Nanobody design against a bacterial glyoxalase/bleomycin resistance protein/dioxygenase

This site asks a binder to cover greasy and charged surfaces at once. The target's strands display tryptophans and leucines among lysines and carboxylates, with an acidic loop nearby, and burying such charges without partners is costly. All structures and binding effects here are computed predictions, with no experimental measurements behind them.

Target sequence: MIEPGKNIAIKVPLHKWEETVAYYRDRVGLKVTKELKNSIGFSFGNMTLWIDRVEQQSQVDIWLELFTDDPDKAIETLGSPVRDELEPLDDVNGHWTSDPAGVILLVRNE

Starting nanobody: QVQLVESGGGSVQAGGSLRLSCAASGVTGDIDAMGWFRQAPGKQREFVAAITWVTGTTYYADSVKGRFTITRDNAKNTMYLQMDSLKPEDTAVYYCNAKISRFSFIEYDYWGQGTQVTVSS

This is the structural model for those sequences.
């Protein structure tokens, strides 16, 4: 079974990051729940919305987390290519993949 | 590859002081927090202190509050534990811990090899 995860990340170019963070903090009014050097996490219902700055990206990208108790079977069910070259998953039991629109997915054990 | 290297352990008489350091190298993400845990012979590892990396918020176990002070130097990826008014009960191996986030929401725990602190009566 594949279920929604707890995290959504919007990857923004370096020059847009501060104003995007300010947009969600000050205009939308989301509560900041975590502050990292390159990322701000906001409370977003039962999820966290992350606004991440990336140096070598000229366009916005979206990364989603999905939970499963069987990542290998979930990849078979999704029928989409494994993209584990995106980031090493060391101790995380999961796979990177993408949906047909190019949205990056992390499918992992909870 | 992330490595945590502790230093500053040793032997001291009760009432004395020691300063521990932990330097993180090979970090390929954002340090969320660093902390110290300790384990005495025959006991479970216990939390000592932690500090959040960006905001500098500190947390202490009740047993060390007021005697130990945790600080960090973000530029050097190094945290410190100043241990004052040491007691024989503080004798333990002290372990550095770092929580490092990659892709914002993937957290990894890293541990140092430990440094021995011995407090004599």
């Amino acid at each position: 079974m594949i279920e929604p995860g707890k995290n959504i990340a919007i990857k923004v170019p370096l020059h847009k990051w501060e104003e995007t963070v300010a947009y969600y903090r000050d205009r939308v009014g989301l509560k900041v729940t975590k502050e990292l050097k390159n990322s701000i996490g906001f409370s977003f219902g039962n999820m966290t919305l992350w606004i991440d700055r990336v140096e070598q990206q000229s366009q916005v990208d979206i990364w989603l987390e999905l939970f499963t108790d069987d990542p290998d079977k979930a990849i078979e069910t999704l029928g989409s290519p494994v993209r584990d070259e995106l980031e090493p998953l060391d101790d995380v039991n999961g796979h990177w993949t993408s949906d047909p629109a190019g949205v990056i997915l992390l499918v992992r054990n909870e | 590859q992330v490595q945590l290297v502790e230093s500053g352990g040793g032997s001291v008489q009760a009432g004395g002081s020691l300063r521990l350091s932990c330097a993180a190298s090979g970090v390929t993400g954002d340090i969320d927090a660093m902390g110290w845990f300790r384990q005495a012979p025959g006991k479970q590892r216990e939390f000592v202190a932690a500090i959040t990396w960006v905001t500098g918020t500190t947390y202490y176990a009740d047993s060390v509050k007021g005697r130990f002070t945790i600080t960090r130097d973000n530029a050097k990826n190094t945290m410190y534990l100043q241990m004052d008014s040491l007691k024989p009960e503080d004798t333990a191996v002290y372990y550095c811990n770092a929580k490092i986030s990659r892709f914002s929401f993937i957290e990894y725990d890293y541990w140092g090899q430990g440094t021995q602190v011995t407090v004599s009566s």

Numbering is sequential along each chain, not by an antibody scheme. Edits are always in the nanobody. Each mutant is built on and compared with the template, the best design so far, which changes only where stated.

Mutant 1, with Asp32→Leu, Thr55→Asn and Phe105→His, ranks far worse. In the template, Asp32 of CDR1 forms a salt bridge with target Lys34, Thr55 of CDR2 touches target Glu35, and Phe105 of CDR3 lies against target Asn7, Ala9, Trp50 and Glu65. Leucine removes the charge and histidine makes the ring more polar, but the mutant cannot be placed reliably, so its contacts are unknown.

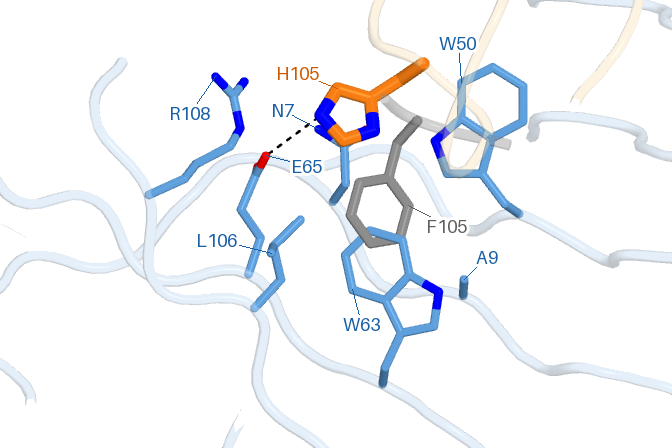
Phe105→His near target Asn7, Ala9, Trp50 and Glu65, with the old side chain gray, the new one orange and target residues blue. Each close-up shows one of several predicted models, with close polar atoms joined by dashes; some don't hold up in repeat predictions, and the text doesn't count them.

Mutant 2 combines Asp30→Met, Arg102→Tyr and Phe105→Ile and ranks far worse, with no dependable binding geometry. Methionine cannot reproduce the side-chain hydrogen bonding of CDR1's Asp30 to target Asn38. Tyrosine gives up Arg102's salt bridge to target Asp90, and isoleucine lacks a flat ring to set against target Trp50.

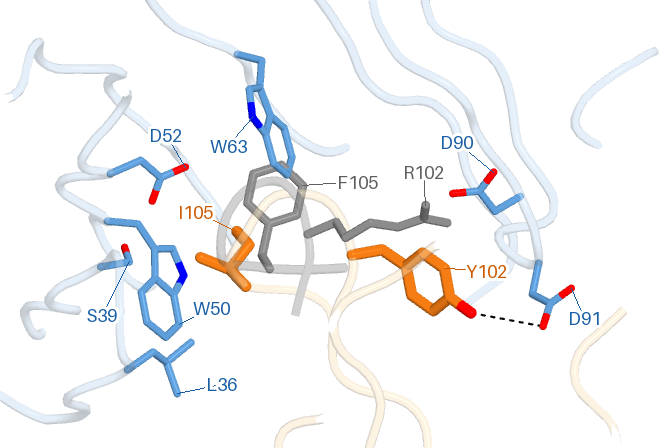
Phe105→Ile and Arg102→Tyr with target Trp50, Trp63 and Asp90.

With Asp30→Glu, Thr52→Lys and Thr55→Gly, mutant 3 ranks about the same and is not kept. Glu30 preserves the hydrogen bonds to target Asn38 and also reaches the target's Lys37 backbone. Neither residue at binder position 52 makes a lasting contact, and Gly55 lets go of target Glu35, suggesting that this contact matters little.

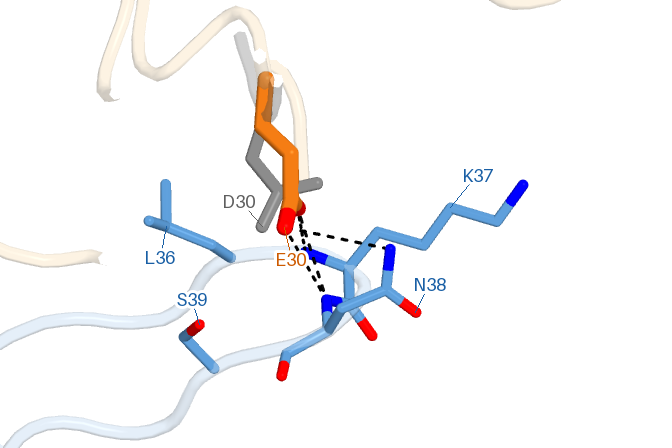
Asp30→Glu beside target Leu36, Lys37 and Asn38.

Mutant 4 carries Asp30→Glu, Asp32→Pro and Ser104→Ile, and it ranks worse. Glu30 bonds as in mutant 3, which points toward the other edits. Pro32 still touches target Leu36 but loses the bridge to target Lys34. In CDR3, Ile104 stays against target Trp50 but puts hydrocarbon beside target Asp52, where serine offered a hydrogen bond.

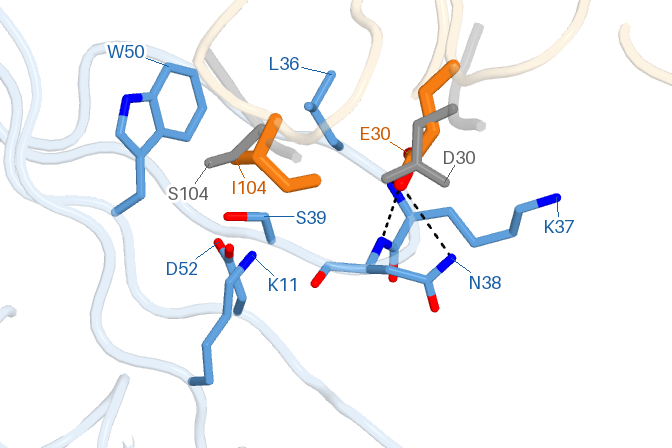
Asp30→Glu and Ser104→Ile with target Lys37, Asn38, Trp50 and Asp52.

Val54→Asp, Ser104→Val and Phe105→Leu make mutant 5, which ranks far worse and has no trustworthy placement. Val54 of CDR2 rests against target Glu35 and Leu36, where a new carboxylate could be repelled. The binder also loses the hydroxyl at 104 and the ring at 105.

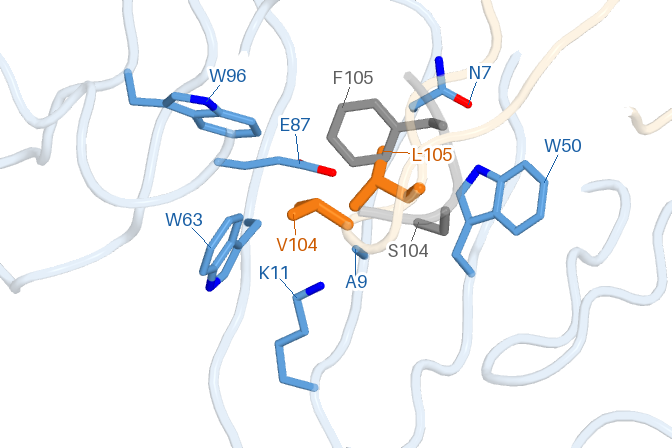
Phe105→Leu and Ser104→Val near target Asn7, Ala9 and Trp50.

Mutant 6 (Asp32→Asn, Ser104→Gly, Phe105→Val) ranks far worse, and its position on the target is uncertain. Asparagine keeps aspartate's shape without the charge that pairs with target Lys34. Glycine and valine probably leave the surface around target Trp50 poorly covered.

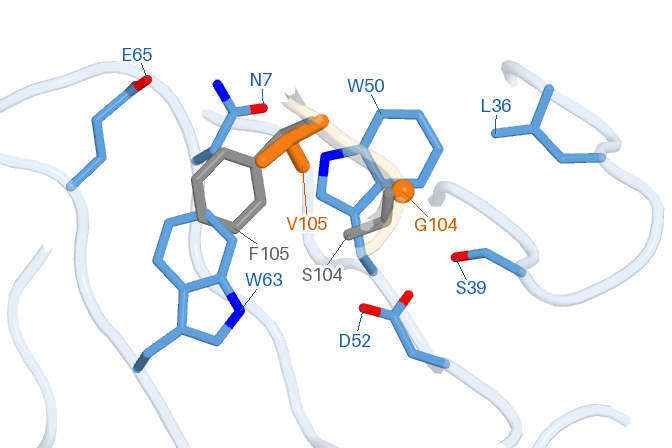
Phe105→Val and Ser104→Gly near target Trp50, Asp52 and Glu65.

For Val54→Leu, Phe105→Met and Ile106→Trp, mutant 7 ranks far worse, without a credible complex. All three sites stay hydrophobic, so shape may be the issue. A flexible chain replaces the rigid ring, and a bulky indole occupies the position where isoleucine met the target's Leu106.

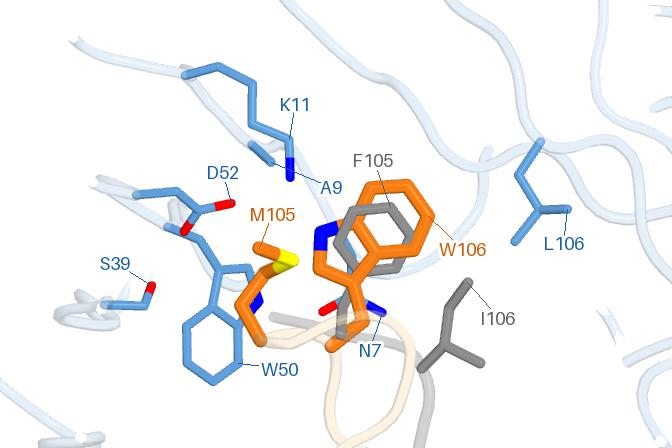
Phe105→Met and Ile106→Trp near target Ala9, Trp50 and Leu106.

Mutant 8, bearing Val54→Asn, Phe103→Leu and Tyr108→Trp, ranks worse. In CDR3, Leu103 retains phenylalanine's partners, target Trp63, Glu87 and Trp96, and Trp108 adds target Asp91 to its contacts with Asp90 and Val92. Asn54 loses target Glu35, and Asp32 fits less closely against target Lys34. The contacts change little, though leucine may suit the tryptophans less well than a ring does.

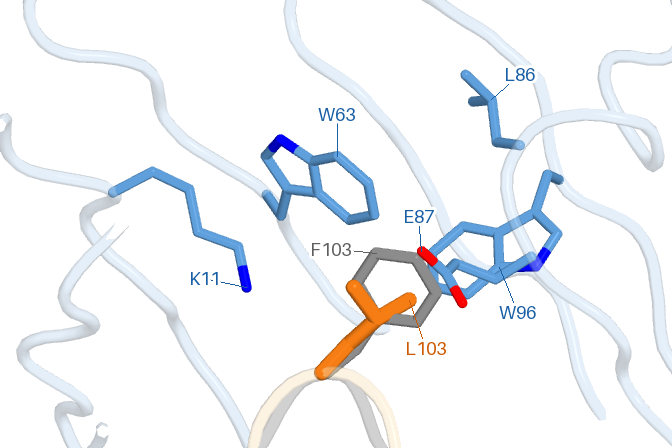
Phe103→Leu among target Trp63, Glu87 and Trp96.

Mutant 9 introduces Arg102→Pro, Tyr108→Glu and Tyr110→Trp, ranks about level with the template and is set aside. Pro102 gives up the bridge to target Asp90, Glu108 brings a like charge near target Asp91, and binder position 110 remains peripheral. The contacts do not explain why this costs so little, but Arg102's bridge appears dispensable.

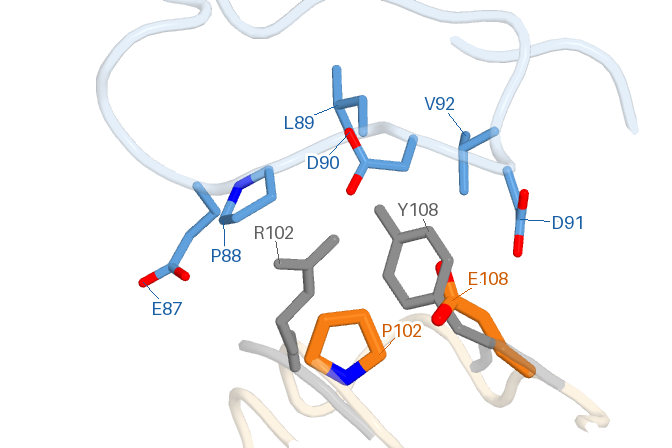
Tyr108→Glu and Arg102→Pro beside target Glu87, Asp90 and Asp91.

With Asp30→Ser, Arg102→Phe and Phe103→Thr, mutant 10 ranks far worse. The nanobody shifts, and Ser30 bonds to the backbone of target Glu35 instead of Asn38. Phe102 only grazes target Leu36, Thr103 leaves target Trp63 and Trp96, and binder Asp32 and Val54 slip off target Leu36. Both CDR1 and CDR3 may have lost anchors.

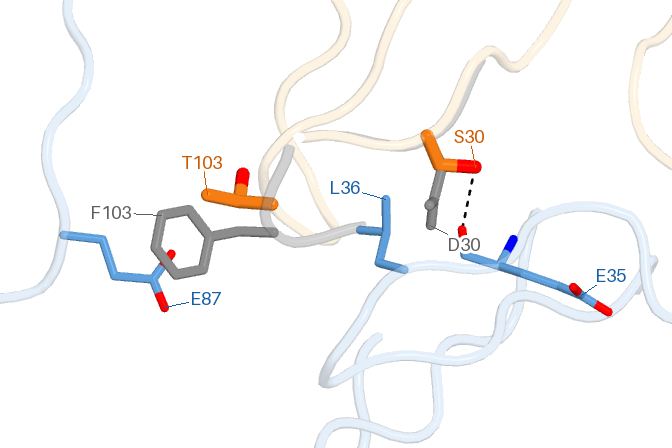
Asp30→Ser and Phe103→Thr with target Glu35, Leu36 and Glu87, the old binder laid onto the new pose.

Mutant 11, with Arg102→His, Phe103→Trp and Tyr110→His, ranks better and becomes the template. Trp103 keeps target Trp63 and Glu87 and reaches Lys11 in place of Trp96. Neither histidine holds a contact, so Arg102's bridge is gone, while Tyr108 gains a hydrogen bond to the backbone of target Asp90. The larger ring plausibly helps, but its effect is not isolated.

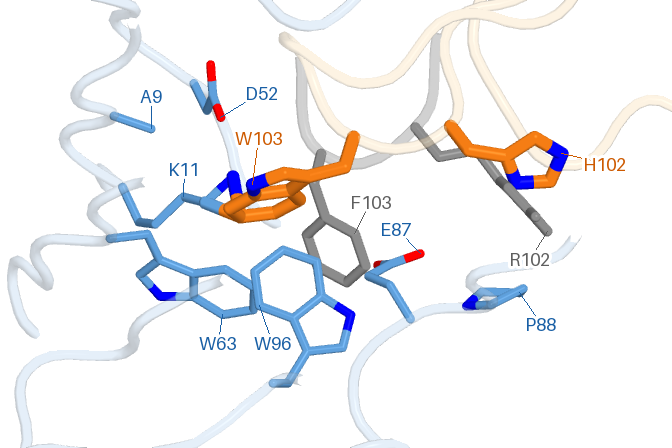
Phe103→Trp and Arg102→His near target Lys11, Trp63, Glu87 and Trp96.

Ser101→His, Ile106→Gly and Tyr108→Lys give mutant 12, which ranks better and takes over as template. Where serine in CDR3 only brushed target Leu36, His101 lies against both Leu36 and Trp50. Lys108 trades tyrosine's contacts for a salt bridge to target Asp90, a natural match for that acidic loop. Gly106 vacates target Trp96 and Leu106, and Trp103 moves from target Lys11 and Trp63 toward Leu89 and Leu106. The gains apparently outweigh these losses and that of binder Glu107's bridge to target Lys34.

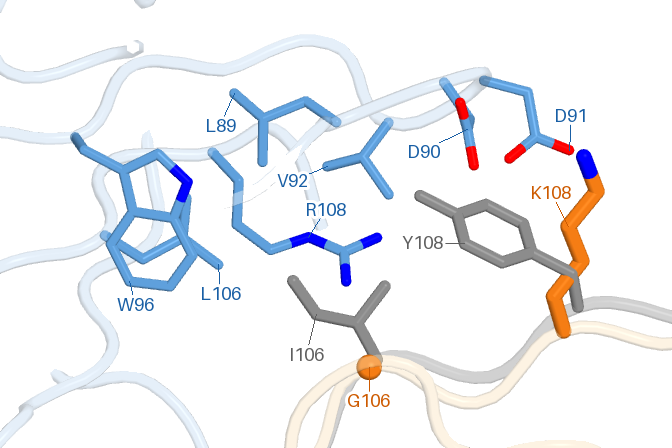
Tyr108→Lys and Ile106→Gly with target Asp90, Trp96 and Leu106.

Mutant 13 (Asp30→Ser, Asp32→Ser, Val54→Ile) ranks far worse, and no convincing placement emerges. Isoleucine is a modest change beside target Leu36, so the likelier cause is removing both CDR1 carboxylates, which engage target Asn38 and Lys34.

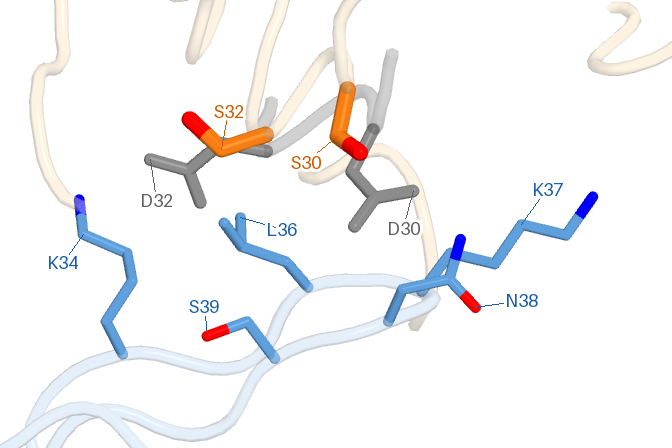
Asp30→Ser and Asp32→Ser beside target Lys34, Leu36 and Asn38.

Carrying Asp30→Asn, Asp32→Gln and Trp103→Tyr, mutant 14 ranks far worse. Asn30 loses the hydrogen bonds to target Asn38, and Gln32 touches target Lys34 without a salt bridge. Tyr103 leaves target Trp96 and Leu106 for Val92 and a hydrogen bond to the target's Arg108. Binder Glu107 regains target Lys34 and binder Lys108 switches to target Asp91, but the neutral amides seem poor substitutes for the acids.

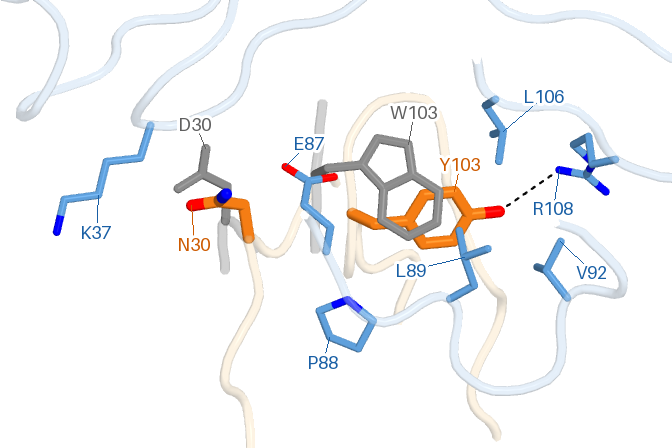
Trp103→Tyr and Asp30→Asn with target Lys37, Glu87, Leu89 and Arg108.

Mutant 15 has Asp32→Glu, His102→Asn and Trp103→Tyr; it ranks better and is the new template. Glu32 preserves the bridge to target Lys34, and Asn102 stays clear of the target, which histidine hardly touched. Tyr103 keeps target Glu87, Leu89, Trp96 and Leu106 and adds Trp63, while Lys108 moves its bridge from target Asp90 to Asp91. The same tyrosine appears in mutant 14, which strengthens the inference that the CDR1 amides were the problem there.

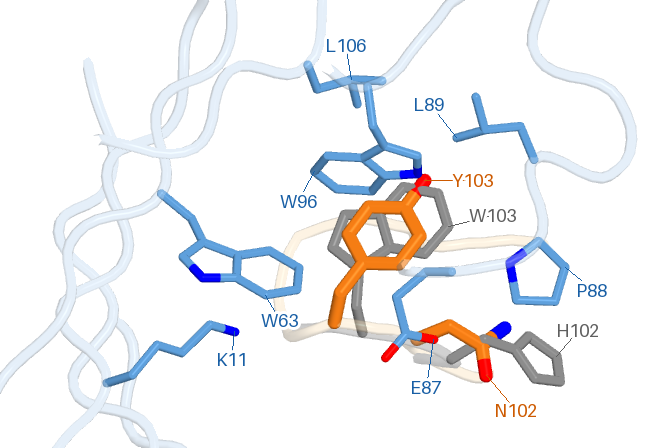
Trp103→Tyr and His102→Asn near target Trp63, Glu87, Leu89 and Trp96.

With Asp30→Tyr, Tyr103→Asn and Phe105→Arg, mutant 16 ranks far worse, leaving no reliable complex to inspect. It removes the acid facing target Asn38 and both rings at the CDR3 tip, and it introduces a charge where phenylalanine covered target Ala9, Trp50 and Leu106.

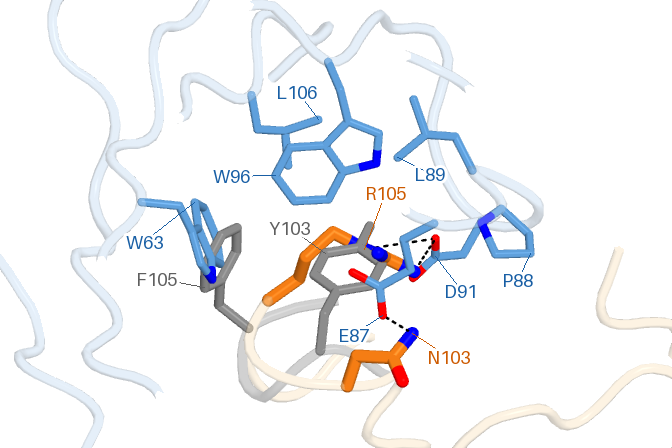
Phe105→Arg and Tyr103→Asn near target Trp63, Trp96 and Leu106.

Mutant 17 combines Val54→Ile, Tyr103→Asn and Lys108→Asn and ranks far worse. Ile54 adds target Lys37 to its contact with Leu36. Asn103 bonds to the backbone of target Pro88 but loses Trp63, Leu89 and Leu106, and Asn108 touches target Asp91 without a salt bridge. New hydrogen bonds, including one from Asn102 to target Asp90, seem not to repay the lost ring and charge.

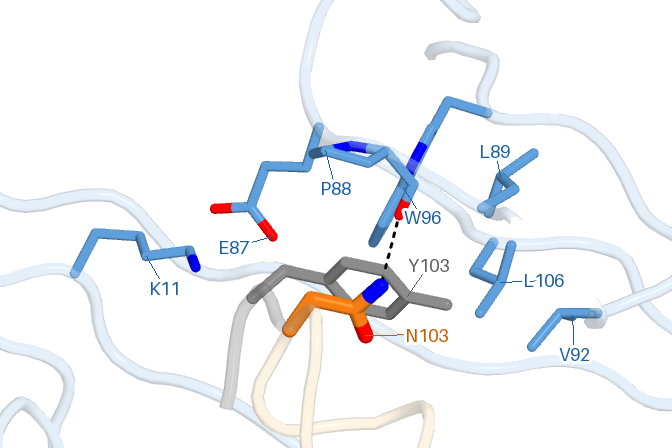
Tyr103→Asn among target Glu87, Pro88, Leu89 and Trp96.

The best design overall is mutant 15, which ranks far better than the start and has a confidently predicted interface. Relative to the start, it carries Asp32→Glu, Ser101→His, Arg102→Asn, Phe103→Tyr, Ile106→Gly, Tyr108→Lys and Tyr110→His.

Final sequence: QVQLVESGGGSVQAGGSLRLSCAASGVTGDIEAMGWFRQAPGKQREFVAAITWVTGTTYYADSVKGRFTITRDNAKNTMYLQMDSLKPEDTAVYYCNAKIHNYSFGEKDHWGQGTQVTVSS

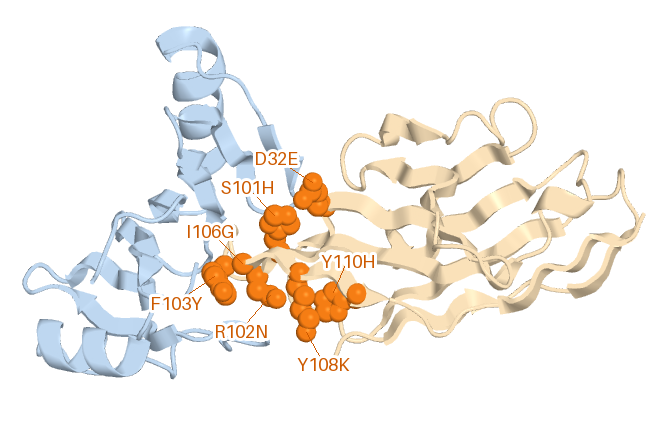
The whole final complex, with the target pale blue, the binder pale orange and side chains that differ from the start as orange spheres.

Because the edits come in groups, each positional preference is an inference. The predictions favor two aromatic rings in the binder's CDR3: phenylalanine at 105 against target Ala9 and Trp50, and tyrosine or tryptophan at 103 in the patch around target Trp63, Leu89 and Trp96. Between them, Ser104 supplies a hydroxyl for target Asp52. In CDR1 they favor an acid at 30 for target Asn38 and another at 32 for target Lys34.

Histidine at binder position 101, against target Leu36 and Trp50, and lysine at 108, facing the acidic loop, arrive together in an improved design, although glutamate at 108 is tolerated in one mutant. Binder positions 52, 55, 102 and 110 look permissive, and 106 accepts glycine, while every mutant that replaces Val54 ranks worse. The changes the predictions most consistently disfavor are replacing Phe105, putting a small polar residue at 103, removing the hydroxyl at 104 and neutralizing the CDR1 acids.